Student: The target is a phenylpyruvate tautomerase MIF-related protein from Gammaproteobacteria: MPFITFKTNLTLTADQVEQLKSGFGKVIEFVPYKSEQSLMIDFHDQVNLYLKGDNRDSMAYLRIAVFGNPTHQGYAELSHVVTQLISQILHISPQHIYIQYKDIPSWAVAGMFFESNIC

The starting minibinder is: DLLKNYFLLPLDYGSKEDKAWMLFVFRKKNGKREPLRTVKSKDGRKAEELSDEEIKKIAEEAIKEAEAEQ

Predicted structure:
Amino acid sequence: MPFITFKTNLTLTADQVEQLKSGFGKVIEFVPYKSEQSLMIDFHDQVNLYLKGDNRDSMAYLRIAVFGNPTHQGYAELSHVVTQLISQILHISPQHIYIQYKDIPSWAVAGMFFESNIC
Amino acid sequence: DLLKNYFLLPLDYGSKEDKAWMLFVFRKKNGKREPLRTVKSKDGRKAEELSDEEIKKIAEEAIKEAEAEQ
Repeated sequence: MPFITFKTNLTLTADQVEQLKSGFGKVIEFVPYKSEQSLMIDFHDQVNLYLKGDNRDSMAYLRIAVFGNPTHQGYAELSHVVTQLISQILHISPQHIYIQYKDIPSWAVAGMFFESNIC
Repeated sequence: DLLKNYFLLPLDYGSKEDKAWMLFVFRKKNGKREPLRTVKSKDGRKAEELSDEEIKKIAEEAIKEAEAEQ
């Protein structure tokens, strides 16, 4: 039950969205027990992003919300692979790609409620 | 496999025809996999055209080269 929010100041083409969607679907498997079958992605292009007070370079910000992975297993690998994937498809410098991870303690899918304890 | 030291990523809709996949190679350190090398396709073959043995050989060569550089 992961959810990826993807934001960039670039304008995304349909082909770039498809490549990113497919790539994210494959690499989410670095997170234990997650696959594309439970992944939802939210793409936002033409976002007003500033990094170090500047907006002239291309950049991207991601939030990866995950249920049921309190030990953050796989995040180091995922961070590297996602950064390289975005850089390859969009030609954004890795130093301009920021990823935030969020632990989600409760989630609902198809009207069914799921809850985890942070222990 | 989540326990492998490498991961093949197909590029389904790339704008550059000579980059059809990326192979991410990791090294285990302190119980975690850290990035070691990324190999990009050079000959235009798609990921589905690579055999498992070929992928394994490419990963092994990348590890060998990276270790020789250290």

Tutor: All structures and binding changes here are computed, and none has been confirmed by measurement.

Student: Should L2I in the binder be avoided?

Tutor: Not necessarily; it's predicted to be neutral. This loop residue keeps touching target E29 and adds F30, while binder T38 gains a hydrogen bond to target H80, to no clear benefit. The starting design remains the reference, our best so far.

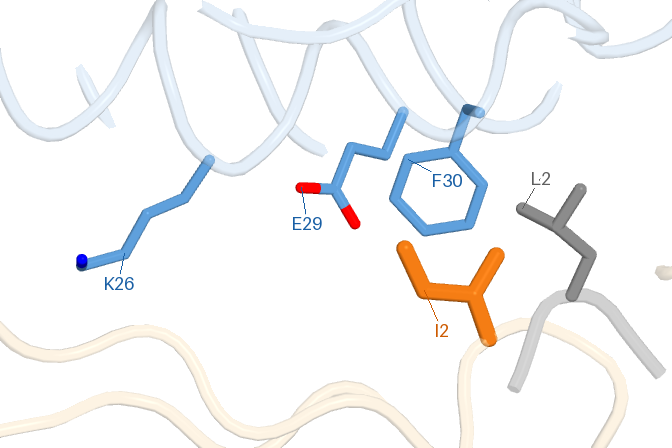
L2I beside target K26, E29 and F30, with the old side chain gray, the new one orange and target residues blue. Dashes in these pictures mark polar contacts in a single prediction; the text follows the consensus of the predictions, so the two can differ.

Student: Rate L9Y as positive, negative or null for affinity.

Tutor: Positive, with a large predicted gain. On the first strand, leucine meets target K26, V27 and L85. The pose shifts, tyrosine lies against V27, F30 and V81, and binder L11 takes over contact with K26 and V27. The broad ring probably fills this hydrophobic patch between target helices better. This mutant becomes the reference.

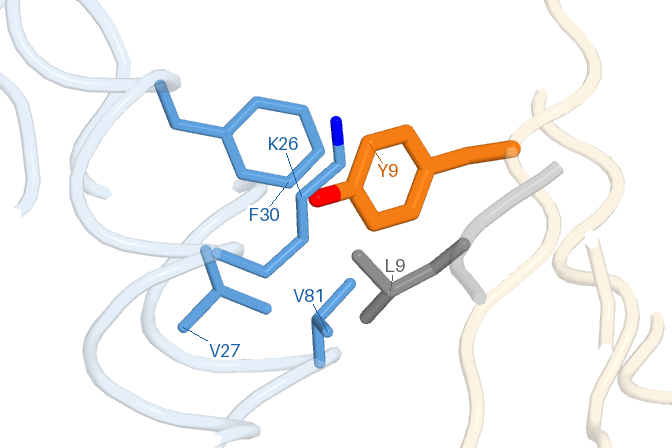
L9Y with target K26, V27, F30 and V81, the old binder laid onto the new pose.

Student: Y9H/L11A: keep or toss, binding-wise?

Tutor: Toss; predicted binding worsens sharply. Histidine hydrogen-bonds to target E29 and the K26 backbone but loses V81. Alanine only grazes K26 and V27, and misses leucine's contact with L85. The polar bonds seem not to repay the lost hydrophobic packing, though either substitution could be responsible.

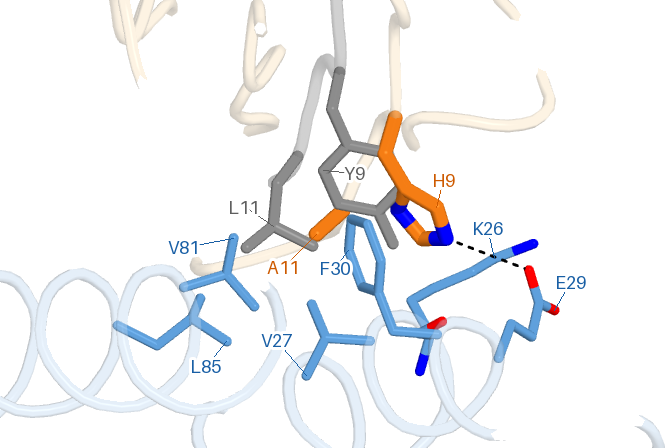
Y9H/L11A with target K26, V27, E29, F30, V81 and L85.

Student: Is E17K/T38I an improvement or a regression for binding?

Tutor: A predicted improvement. On the third strand, threonine only brushes target H80, whereas isoleucine rests against Q84. Loop position 17 has no steady contact either way, and binder R33 gains a salt bridge to target E77. Better packing may help, as may the charge reversal; I can't separate them. Both enter the reference.

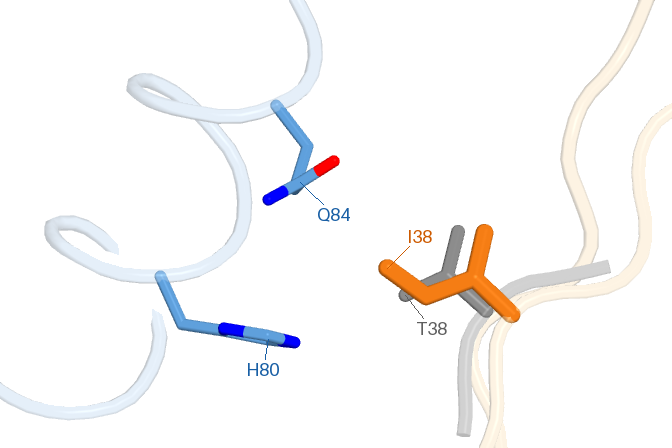
T38I with target H80 and Q84.

Student: Assume F7I is introduced. Is binding predicted to drop?

Tutor: Yes, steeply. The first-strand phenylalanine lies against target F30, while isoleucine makes no lasting contact, and binder L11 loses target L85. The shorter, branched side chain apparently can't replace ring-to-ring packing.

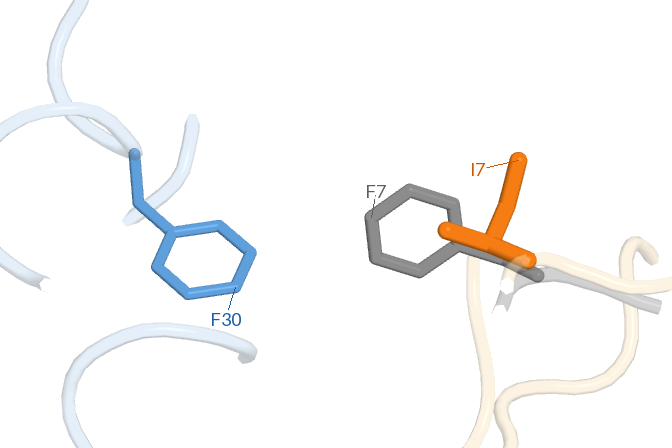
F7I with target F30.

Student: Should L8V be avoided?

Tutor: Not necessarily; predicted binding is about level. Although it's on the first strand, neither side chain steadily touches the target, which probably explains the tolerance. The reference keeps leucine.

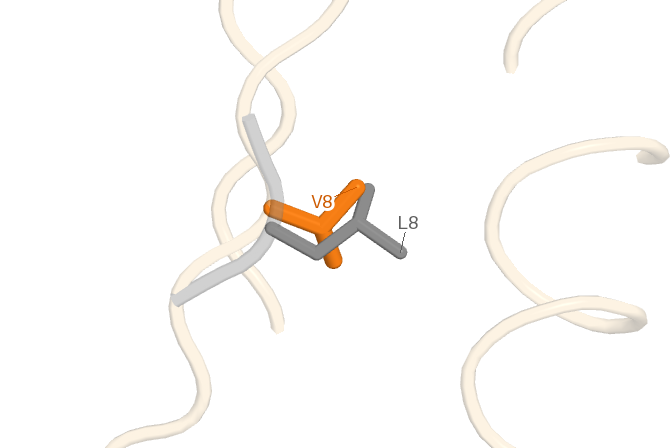
L8V, with no target residue close enough to be drawn.

Student: How does F26L rate for affinity?

Tutor: Strongly negative, by prediction. Binder F26, on the second strand, nestles against target E77, H80 and V81. With leucine, the complex can't be modelled reliably. Being hydrophobic seems insufficient here without the ring's size and flat shape.

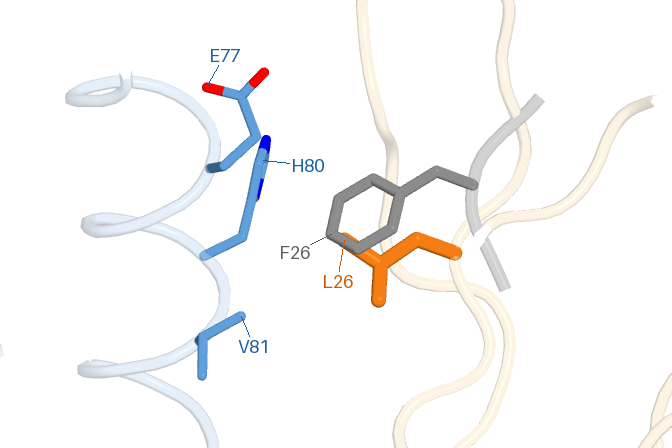
F26L with target E77, H80 and V81.

Student: Keep or toss P35Q?

Tutor: Toss; expected binding falls a long way. Both residues touch target H80 from the third strand, but elsewhere binder F24 loses H80, L11 loses L85 and S15 loses Q19. Proline's rigidity may hold the strand in a shape that seats the wider interface.

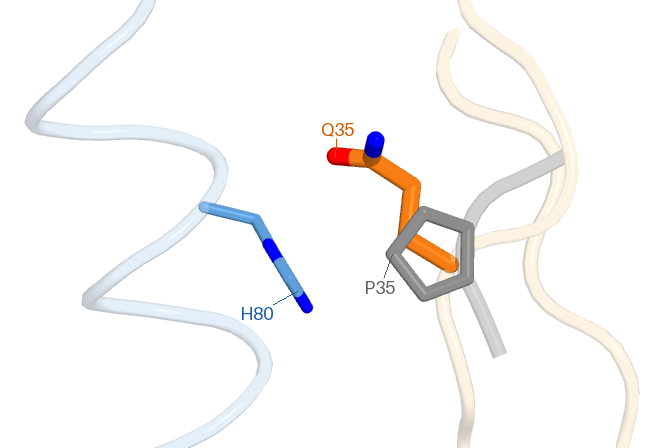
P35Q with target H80.

Student: Does L11E improve on the reference or regress?

Tutor: It's a large predicted regression. Leucine covers target K26, V27 and L85, and glutamate leaves no trustworthy pose. Even with a lysine nearby, burying a charge against valine and leucine is probably too costly.

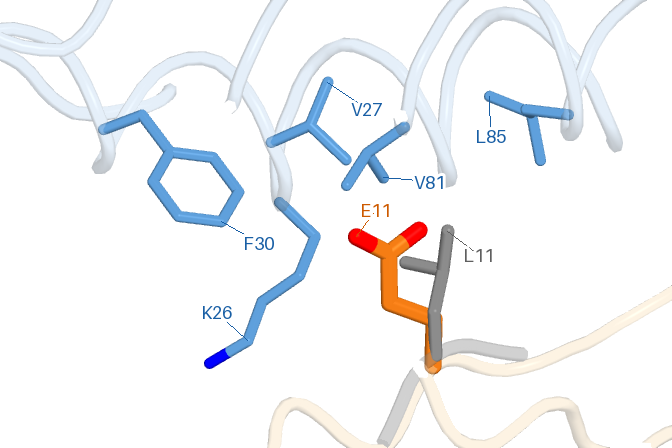
L11E laid onto the earlier design's pose, with target K26, V27, F30, V81 and L85.

Student: With Y9N/R33P, is binding predicted to drop?

Tutor: Yes, heavily, and no dependable pose emerges. Asparagine removes the ring that meets target V27, F30 and V81. Proline removes the salt bridge to target E77 and may distort the third strand. Either could account for the loss.

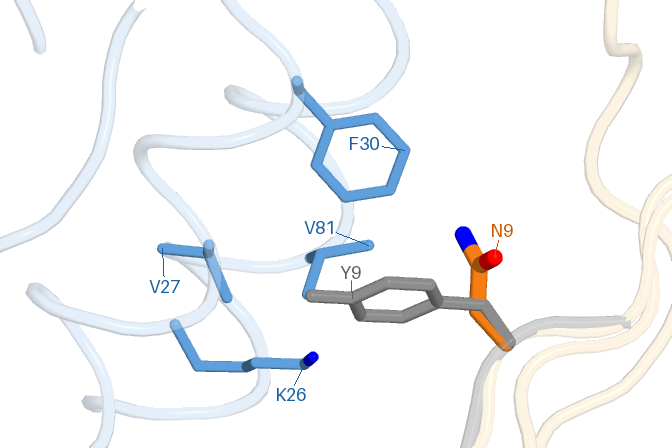
Y9N laid onto the earlier design's pose, with target K26, V27, F30 and V81.

Student: Is G14E one to avoid?

Tutor: Yes, predicted binding drops greatly. The loop glycine hardly meets target Q19, whereas glutamate's backbone hydrogen-bonds to it. Binder Y13 and K40 also gain hydrogen bonds to target Q88, though S15 loses Q19. These contacts don't explain the drop; perhaps the loop needs glycine's flexibility.

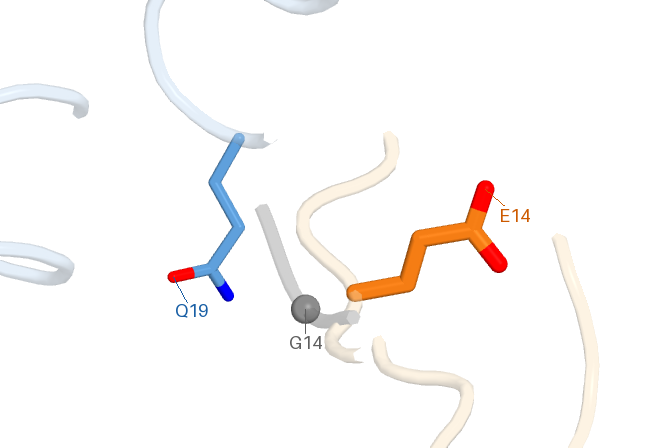
G14E with target Q19.

Student: Positive, negative or null for F7H/F26H?

Tutor: Negative, with a large computed loss and no reliable pose. The phenylalanines cover target F30, E77, H80 and V81 between them. Histidine's smaller, polar ring is probably a poor stand-in, though this pair doesn't show which position suffers more.

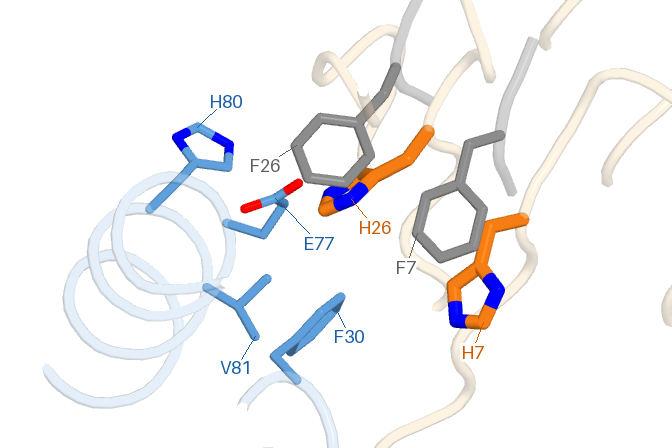
F7H/F26H with target F30, E77, H80 and V81.

Student: A47V: keep or toss?

Tutor: Keep; predicted binding improves. Neither residue at this loop position makes steady contact with the target, so the interface offers no explanation. Valine joins the reference.

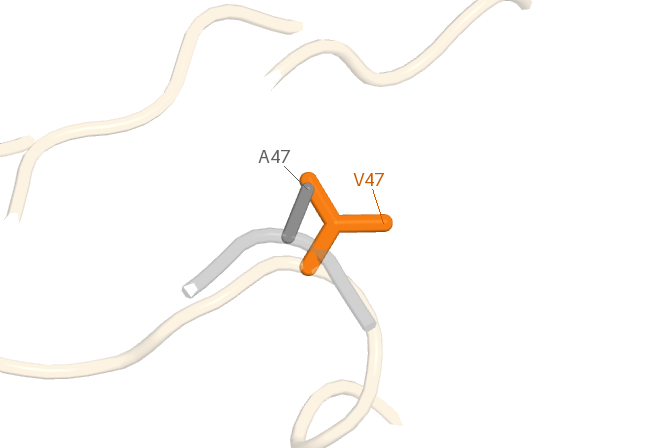
A47V, with no target residue near enough to be drawn.

Student: Is S15E/K40Q an improvement or a regression?

Tutor: A predicted regression. The loop serine touches target Q19, but glutamate sits against target E18, pairing like charges. On the third strand, position 40 trades packing against target Q88 for a hydrogen bond to it. Binder D12 gains a salt bridge to target K26, while L11 loses L85 and Y13 loses Q88. Repulsion is a plausible cause, but K40Q may contribute.

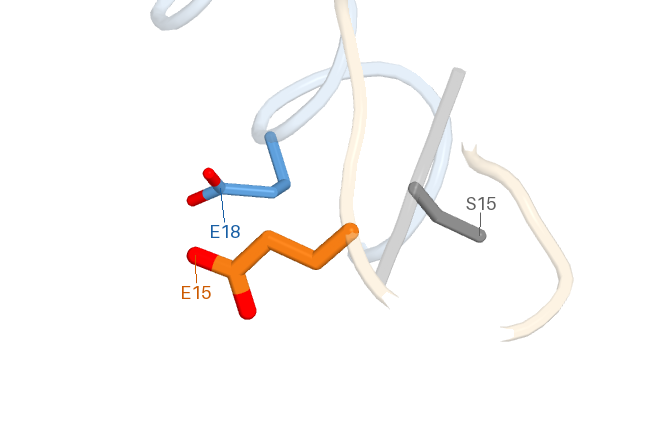
S15E with target E18, the old binder laid onto the new pose.

Student: Suppose F24Y/I38L is introduced. Does predicted binding fall?

Tutor: Yes, by a lot. Second-strand position 24 still meets target H80, V81 and Q84, and position 38 still meets Q84, so the contacts don't reveal why. A buried hydroxyl or leucine's different branching might fit poorly.

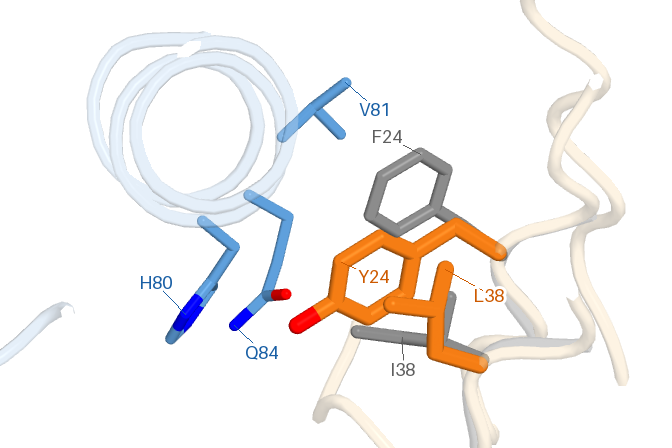
F24Y/I38L with target H80, V81 and Q84.

Student: Should Y9H on its own be avoided?

Tutor: Yes, predicted binding drops. Histidine keeps target F30 and picks up K26, but gives up V27 and V81, suggesting it fills the hydrophobic patch less well. The loss is milder than with Y9H/L11A, which hints that alanine also hurts, although the references differ.

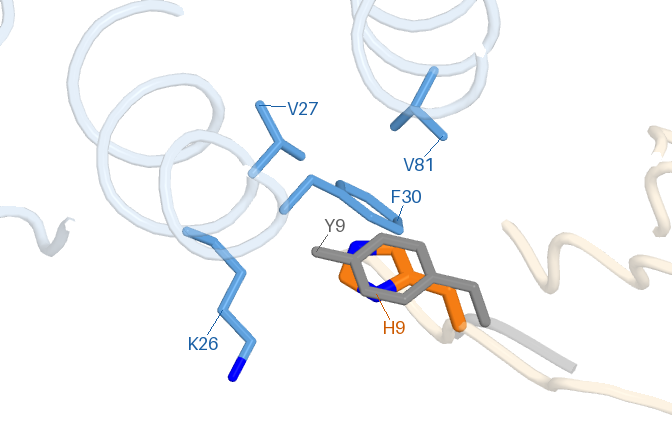
Y9H with target K26, V27, F30 and V81.

Student: How would you rate Y9F for affinity?

Tutor: Null, most likely, as modelled. Phenylalanine retains target V27, F30 and V81 and adds K26. The hydroxyl therefore looks dispensable, with the six-membered ring doing the work. Tyrosine stays in the reference.

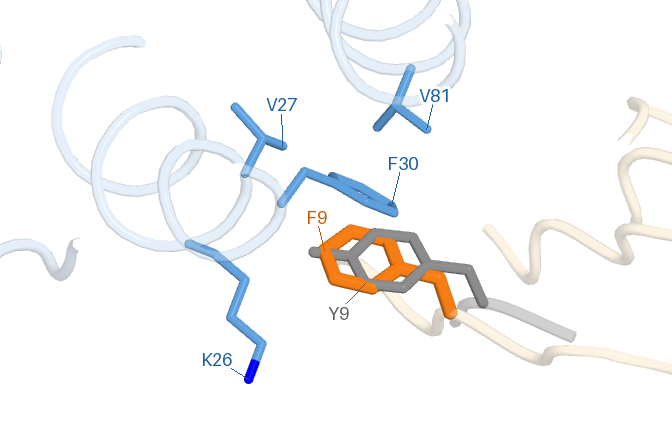
Y9F with target K26, V27, F30 and V81.

Student: Keep or toss L11I?

Tutor: Either; predicted binding is about the same. Isoleucine keeps target K26 but loses V27 and L85. Given the result for glutamate, hydrophobic character may matter more here than those exact contacts. The reference keeps leucine.

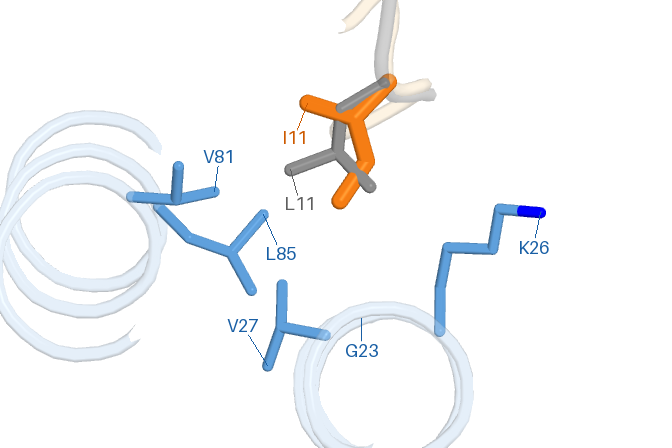
L11I with target G23, K26, V27, V81 and L85.

Student: Which design is best overall?

Tutor: The one carrying L9Y/E17K/T38I/A47V, predicted to bind far better than the start, with a confidently modelled interface: DLLKNYFLYPLDYGSKKDKAWMLFVFRKKNGKREPLRIVKSKDGRKVEELSDEEIKKIAEEAIKEAEAEQ

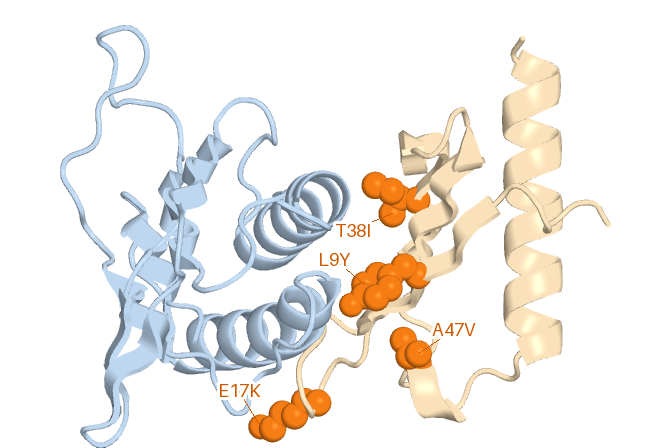
The final complex, with the target pale blue, the binder pale orange and side chains that differ from the start as orange spheres.

Student: What does this target want from a binder?

Tutor: The predictions favor strands that lay hydrophobic side chains across its helices. At the center, they favor tyrosine or phenylalanine at binder position 9 against target V27, F30 and V81, phenylalanine at 7 against F30, and phenylalanine at 26 against E77, H80 and V81. Position 11 suits leucine or isoleucine beside target K26.

Around these, the best model has binder F24 on target H80, V81 and Q84, I38 on Q84, and R33 paired with E77, though none of the three is varied alone. The predictions also favor keeping binder P35 and G14 and, for unclear reasons, valine at 47.

They argue against shrinking the central rings or making them polar, putting glutamate at 11 and, more tentatively, bringing negative charge near target E18. Here, extra hydrogen bonds appear to be a poor trade for well-fitted hydrophobic packing.